Biochemist: The target is a SnoaL-like domain-containing protein from Pseudomonadota: MSDAVTDYDHLLRSNLNRVFNERDPAKREAAIAELFVETPVMFEPTDIVQGRDAISQVAGQLLQKFGADFAFVPIATAVGHHGLARLAWQAGPRGGPVAVTGADVAEIVDGRIARLWVLLDPPT

The starting nanobody is: EVQLVESGGGLVQPGRSLTLSCAASGFTSPPDFMGWYRQAPGKQRELVAAINDKDTKYADSVKGRFTISRDNAKNSIYLQMNSLRPEDTALYYCAALSQEEFSLYWGQGTQVTVSS

Co-folded model of the target and the binder:
Amino acid sequence: MSDAVTDYDHLLRSNLNRVFNERDPAKREAAIAELFVETPVMFEPTDIVQGRDAISQVAGQLLQKFGADFAFVPIATAVGHHGLARLAWQAGPRGGPVAVTGADVAEIVDGRIARLWVLLDPPT
Amino acid sequence: EVQLVESGGGLVQPGRSLTLSCAASGFTSPPDFMGWYRQAPGKQRELVAAINDKDTKYADSVKGRFTISRDNAKNSIYLQMNSLRPEDTALYYCAALSQEEFSLYWGQGTQVTVSS
């Protein structure tokens, strides 16, 4: 039985919205300090990103690569238990066609993200 | 090497039409998402129209006047621009998403100028 289902959904949605959709570095870094442990690790398909500052830099670079109108949007409620949670998302121009889909899988320690896997769906 | 090549821009009078074309090459797999953006001098680049295999989207300012279409056999998209207005004057860019590189690729742009 999950003992923190609501906390998992709030946490992973907050990460999408306040970190990976946030183009202001100062706001993004404040959100990372609230949502992540002190020494987090993010696993991307081709890279391992260590530390809060590096995660902020990667998030900013992704947003710049995708252009000003792109956003990551959850497509379902996150599910999780025992410190592991998953949130499916899609990305593309806001209100427009979907360009890419994937999921975030996170290990949660003391209510904060310790490790984050970014999983991309294959092209359809 | 990924390339997006726009064509079809020009100088036209208000009320006239243009068709823009964008040919994509060099992708390992055909891009699932393509779109047209535009940038007028001193303004930010804005989405004009986008298309994937299921949906299209248009900026409110061009709905009913512009139509995006796609020819998957040629990896090309088109923008039919009808009833052109001076406010449509801009450099028009083609964009395509490569999921393998997790990036939106851009062409060099084609100029559309609508003037009396």

Structural biologist: Every structure and change in binding here is a computed prediction, with no measurement to confirm it.

Biochemist: Numbering sequentially along each chain, the first trial makes A50W in the binder's CDR2. What happens?

Structural biologist: The predicted effect is strongly negative. A50 rests against P97 in a target loop, and with tryptophan the binder cannot be placed reliably. The large ring probably lacks room there. The starting design remains the parent, the one we build on.

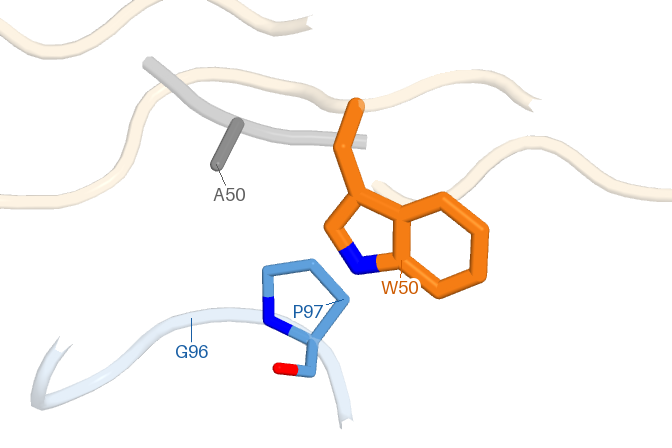
A50W near target G96 and P97, with the old side chain gray, the new one orange and target residues blue. Here and below, any dashes link polar atoms that lie close in one sampled model; some don't hold up in repeat predictions, and the text doesn't count them.

Biochemist: What about D53L, also in CDR2?

Structural biologist: Its predicted effect is neutral, so the parent stays. Aspartate only grazes target T124, whereas leucine settles against it. However, binder F33, N52 and F102 lose packing with target F70, P97 and V100, respectively, which may cancel the gain.

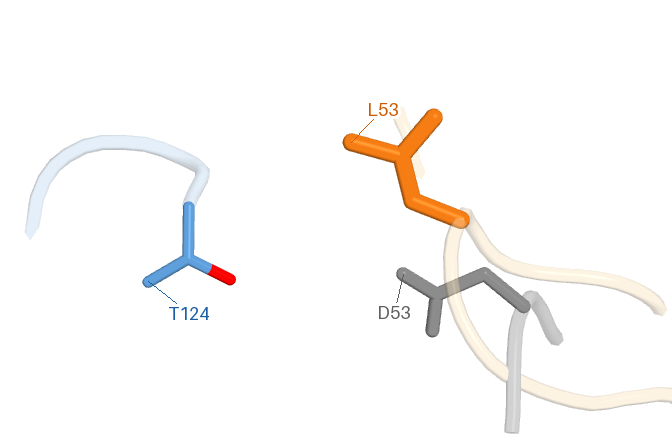
D53L beside target T124.

Biochemist: And F33M in CDR1, A50V in CDR2, and F102L and L104F in CDR3?

Structural biologist: Strongly negative in the prediction, and none is kept. In the parent, F33 lies against target F70, P93, P97 and A99, F102 fills a hydrophobic patch including target F66, W89 and L120, and L104 meets target F66 and F70. The mutant has no dependable pose. All the replacements are nonpolar, so shape may matter too.

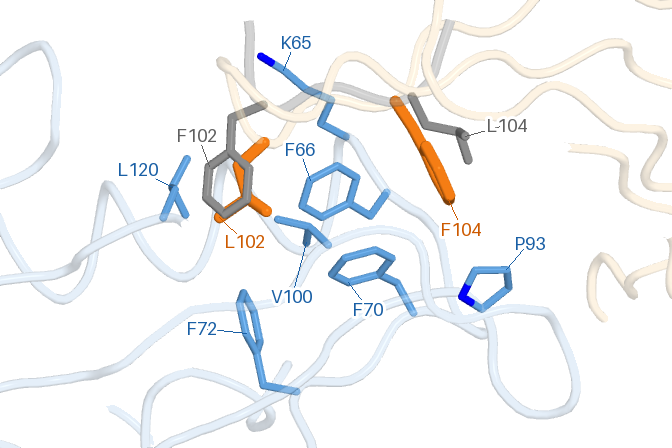
F102L and L104F with target residues including F66, F70, F72 and L120.

Biochemist: How do A50W, N52Y and K57L fare with S103Y in CDR3?

Structural biologist: The predicted effect is again strongly negative, leaving the parent unchanged. Its N52 hydrogen-bonds to the backbone of target V98, and its K57 runs along target G95 to P97. The new contacts are too uncertain to describe. A50W was damaging alone, so this says little about the others.

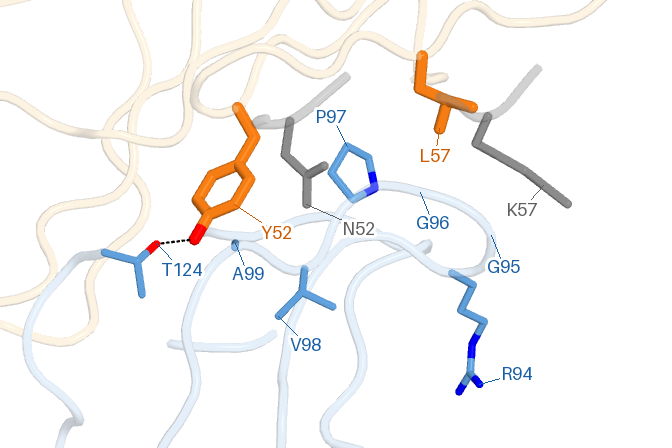
K57L and N52Y beside target R94 through A99 and T124.

Biochemist: What does K57Y do with F102M?

Structural biologist: The pair has a positive predicted effect and gives us a new parent. Tyrosine keeps the lysine's contacts with target G96 and P97 and trades G95 for P93; aromatic rings often stack well on prolines. Flexible methionine retains target F66, V100 and L120, though here it covers less of the patch than phenylalanine. Either mutation could supply the gain.

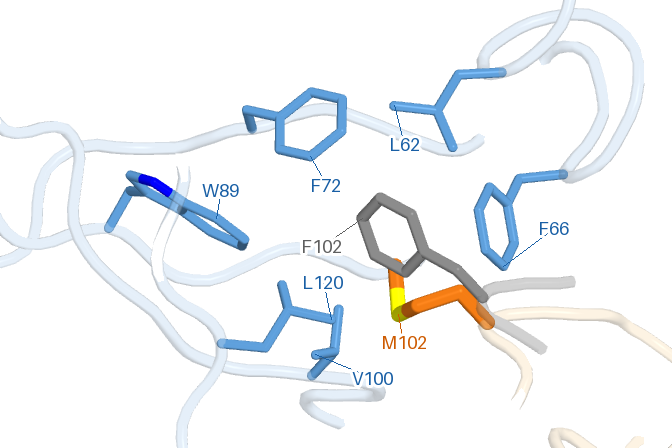
F102M among target L62, F66, F72, W89, V100 and L120.

Biochemist: Next is E101L in CDR3. How does it compare?

Structural biologist: The predicted effect is positive, and L101 is carried forward. Glutamate had no lasting contact, while leucine brushes target T46 and L120; binder A50 loosens from target P97. Such light contacts hardly explain the gain, though removing a charge near a hydrophobic surface may help.

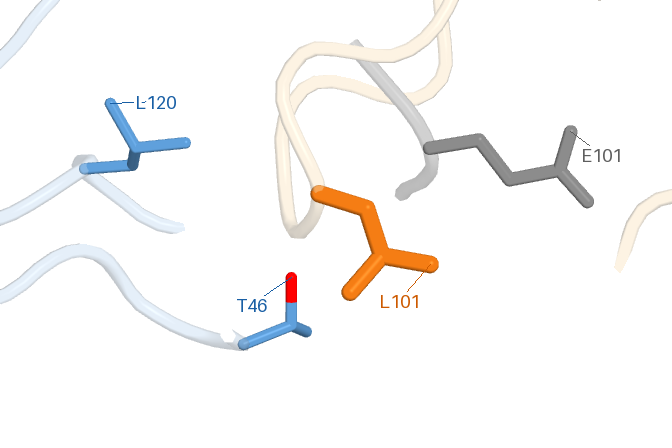
E101L near target T46 and L120.

Biochemist: What of A50G and I51D in CDR2, with L97P and E100S in CDR3?

Structural biologist: They come out neutral in the prediction and are not adopted. Binder positions 50 and 51 still just skim target P97. The new proline exchanges target F66 for V100, and the serine gives up glutamate's packing against target P123. Binder D32 gains hydrogen bonds to target T124, but binder M102 loses target F66 and V100, so gains and losses may balance.

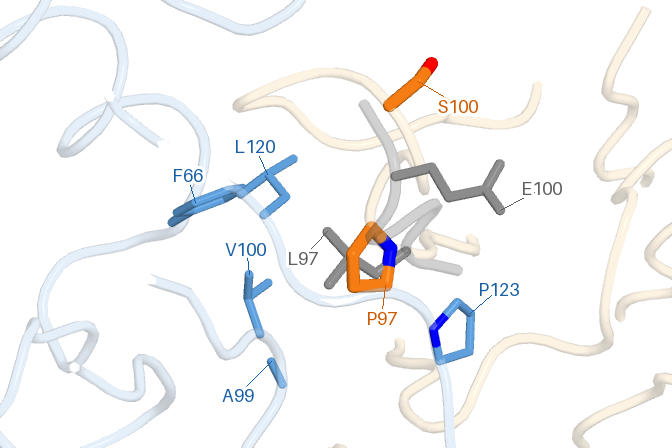
L97P and E100S with target F66, A99, V100, L120 and P123.

Biochemist: Suppose one ring gains a hydroxyl and another loses it, with F33Y and Y57F?

Structural biologist: That has a large negative predicted effect, so the parent stands. As the parent is now modelled, Y57 hydrogen-bonds to target D69. Phenylalanine cannot, and it lies along target G95 to P97. Binder Y37 also loses its bond to the backbone of target F66. Y33 keeps the old ring's contacts and adds target F70, but its hydroxyl may be costly to bury. The two effects cannot be separated.

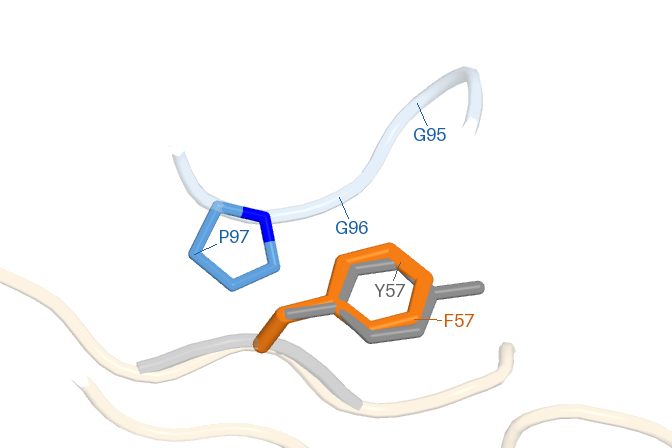
Y57F near target G95, G96 and P97, with the old binder laid onto the new pose.

Biochemist: And the combination of F33L, I51F, D55I and L101Y?

Structural biologist: The prediction is strongly negative, and all are dropped. The parent's F33 and D55 both lean on target P97, while its I51 and L101 make only glancing contacts. No trustworthy arrangement emerges for the mutant. Losing the binder's flat ring at 33 is one plausible cause.

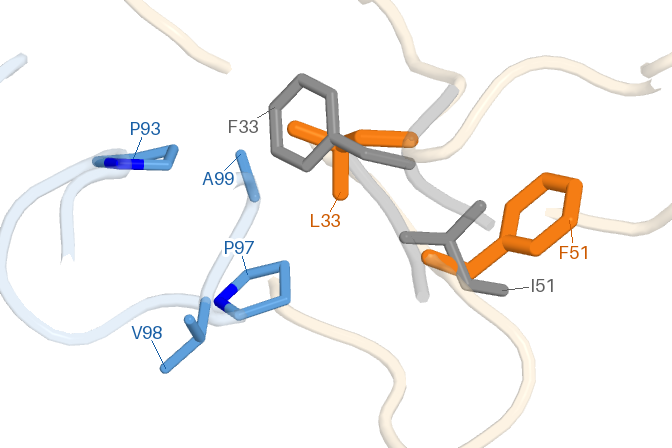
F33L and I51F near target P93, P97, V98 and A99.

Biochemist: How about D55E, Y57L, L97M and M102K?

Structural biologist: Here too the predicted effect is strongly negative, and we keep the parent. With no reliable pose, I can only infer why: lysine brings a charge where M102 sat among target L62, F66, F72, V100 and L120, and leucine cannot reproduce Y57's hydrogen bond to target D69.

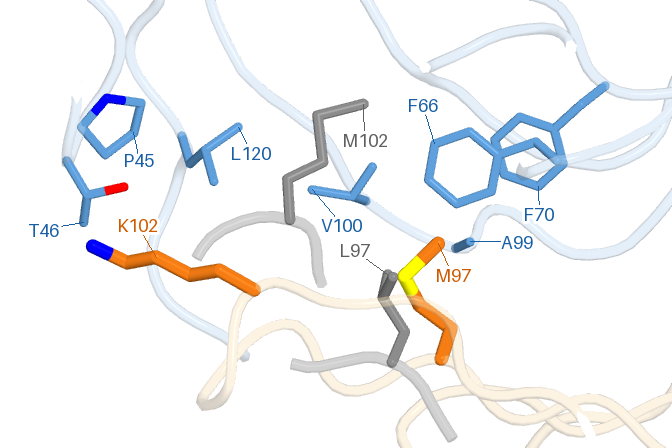
M102K and L97M with target residues including F66, A99, V100 and L120.

Biochemist: What does P30S in CDR1 do alone?

Structural biologist: Its predicted effect is neutral, so it is set aside. Neither proline nor serine makes persistent contact with the target, which may be why the swap is tolerated.

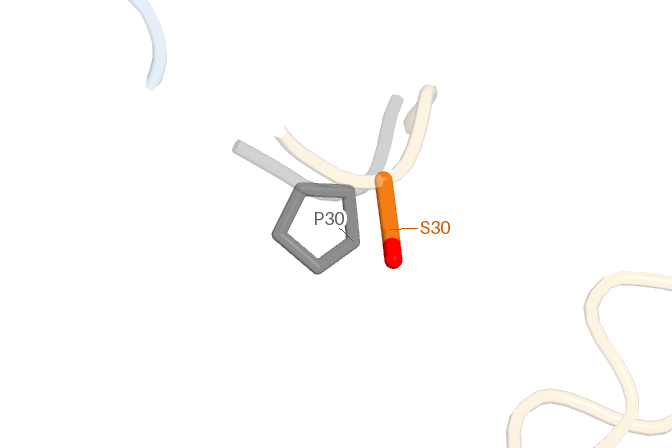
P30S, with no target residue close enough to be drawn.

Biochemist: Then D55S, L97V, E100S and S103K together?

Structural biologist: The predicted effect is positive, and this becomes the parent. S55 eases away from target P97, V97 keeps target F66 but loses A99, S100 still meets target P123, and K103 has no stable partner. Binder M102 loses target F66, while binder Q99 gains a hydrogen bond to the backbone of target T101 and packing against D121. Smaller neighbours may let Q99 settle, or shedding negative charge may help.

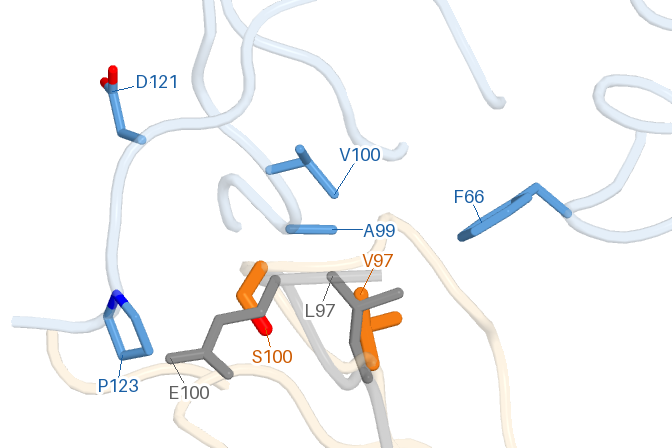
L97V and E100S with target F66, A99, V100, D121 and P123.

Biochemist: What follows from S29H, P30S and D32K in CDR1, plus D53G?

Structural biologist: A positive predicted effect, so they all join the parent. Histidine rests on target P123 as serine did, K32 just reaches target T124, and binder positions 30 and 53 stay unengaged. Binder S55 and V97 pick up target P97 and A99, respectively, while M102 loses target L62. The benefit may be indirect, and no single mutation can claim it.

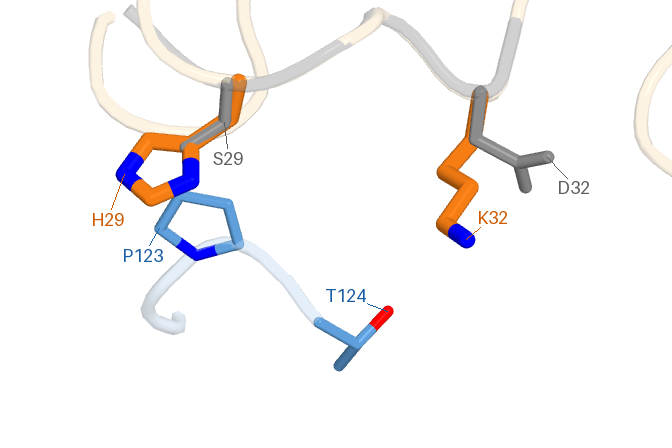
S29H and D32K near target P123 and T124.

Biochemist: What happens with F33Y, S55D, S100E and L104K?

Structural biologist: The predicted effect is strongly negative, and the parent is retained. Where L104 simply lay against target F66, lysine adds a bond to its backbone and a salt bridge to target D69. But binder Y37 shifts from that F66 to D69, and the restored acids make only faint contacts. Y33 again adds target F70. Both trials containing F33Y fare badly, making it a suspect, although neither isolates it.

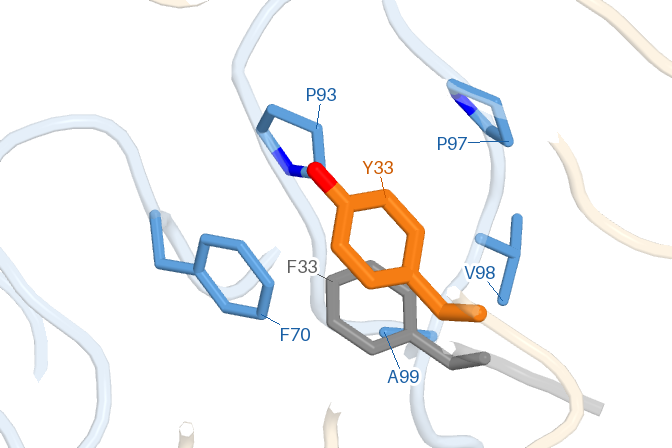
F33Y among target F70, P93, P97, V98 and A99.

Biochemist: And F33W paired with S100F?

Structural biologist: Negative in the prediction, so neither is kept. Tryptophan preserves F33's contacts and adds a hydrogen bond to the backbone of target P97, while F100 reaches target P122 as well as P123. Yet binder Q99 loses its bond to the target T101 backbone and its packing against D121. The added bulk may disturb more valuable contacts than it creates.

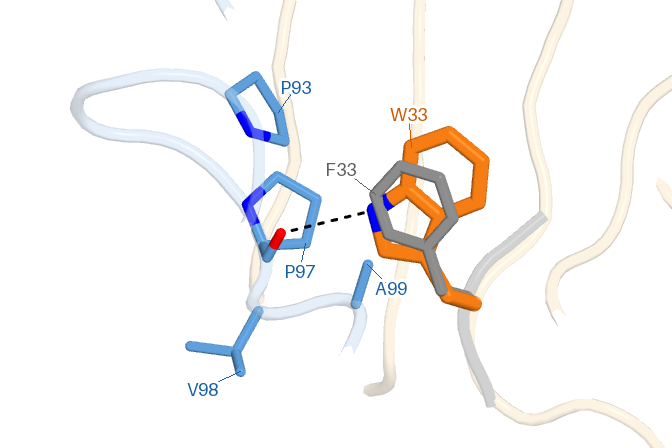
F33W beside target P93, P97, V98 and A99.

Biochemist: How does Y57A fare by itself?

Structural biologist: Its predicted effect is negative, and tyrosine stays. Alanine still touches target P97 but loses P93 and both the packing and hydrogen bond with D69. Binder K32 gains packing against target T124, apparently too little to compensate. This supports a role for tyrosine without separating ring from hydroxyl.

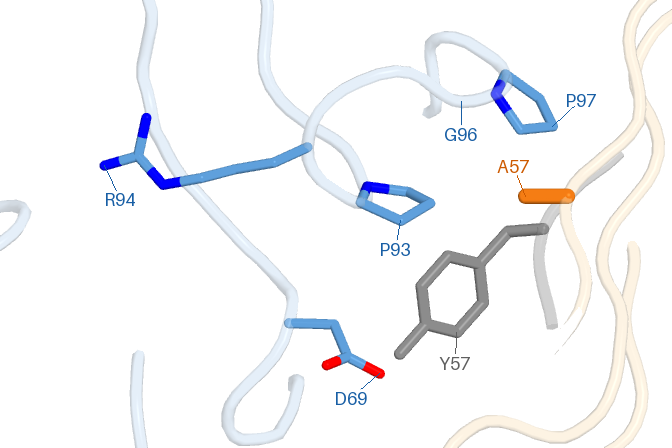
Y57A with target D69, P93, R94, G96 and P97.

Biochemist: What about H29Y in CDR1?

Structural biologist: The predicted effect is neutral, and the parent keeps histidine. Either ring lies against target P123, and closer contact between binder K32 and target T124 brings no evident benefit.

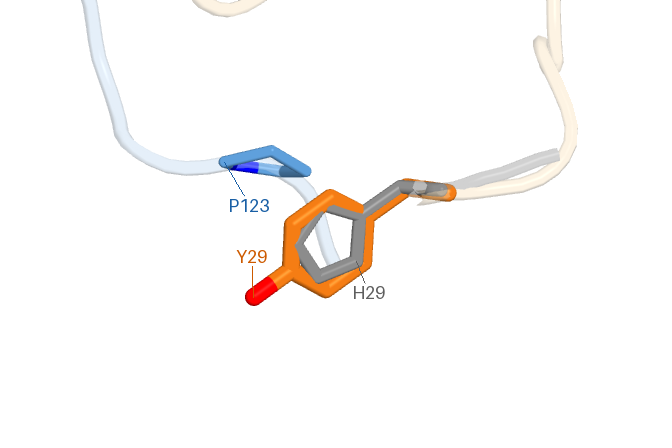
H29Y beside target P123.

Biochemist: Which design is best overall?

Structural biologist: The one from trial 13, carrying S29H, P30S, D32K, D53G, D55S, K57Y, L97V, E100S, E101L, F102M and S103K. Relative to the start, the predicted effect is strongly positive, and the interface is modelled with confidence.

Its sequence is: EVQLVESGGGLVQPGRSLTLSCAASGFTHSPKFMGWYRQAPGKQRELVAAINGKSTYYADSVKGRFTISRDNAKNSIYLQMNSLRPEDTALYYCAAVSQSLMKLYWGQGTQVTVSS

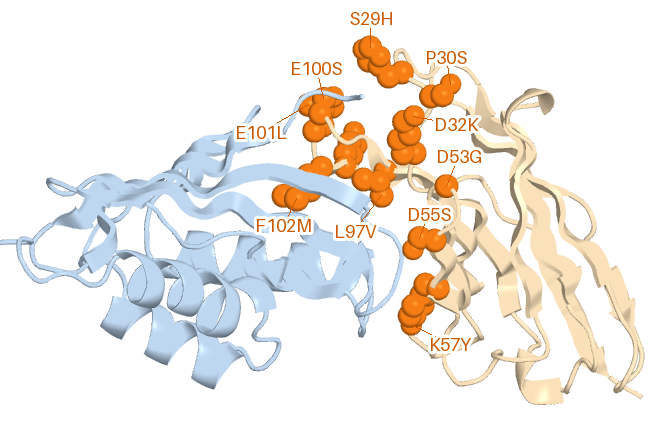
The whole final complex, with the target pale blue, the binder pale orange and side chains that differ from the start as orange spheres.

Biochemist: So what does this target want from a binder?

Structural biologist: The predictions favor aromatic rings against the target's P93 and P97: phenylalanine at binder position 33, and tyrosine at 57, which also hydrogen-bonds to target D69. They favor a nonpolar side chain such as methionine at 102 for target F72, W89, V100 and L120, with binder V97, L104 and framework Y37 around target F66. Polar side chains secure the target's backbone: binder Y37 bonds to F66, N52 to V98, and Q99 to T101 and D121.

Around that core, the favored binders have small residues at 50, 55 and 100, leucine at 101 and fewer acidic side chains, while 29, 30 and 53 tolerate the swaps tried. The predictions argue against tryptophan at 50 and alanine at 57. Less certainly, since these mutations came in groups, they disfavor replacing F33 or putting lysine at 102 or 104. Added contacts appear to be a poor trade when Y37 or Q99 loses a backbone bond.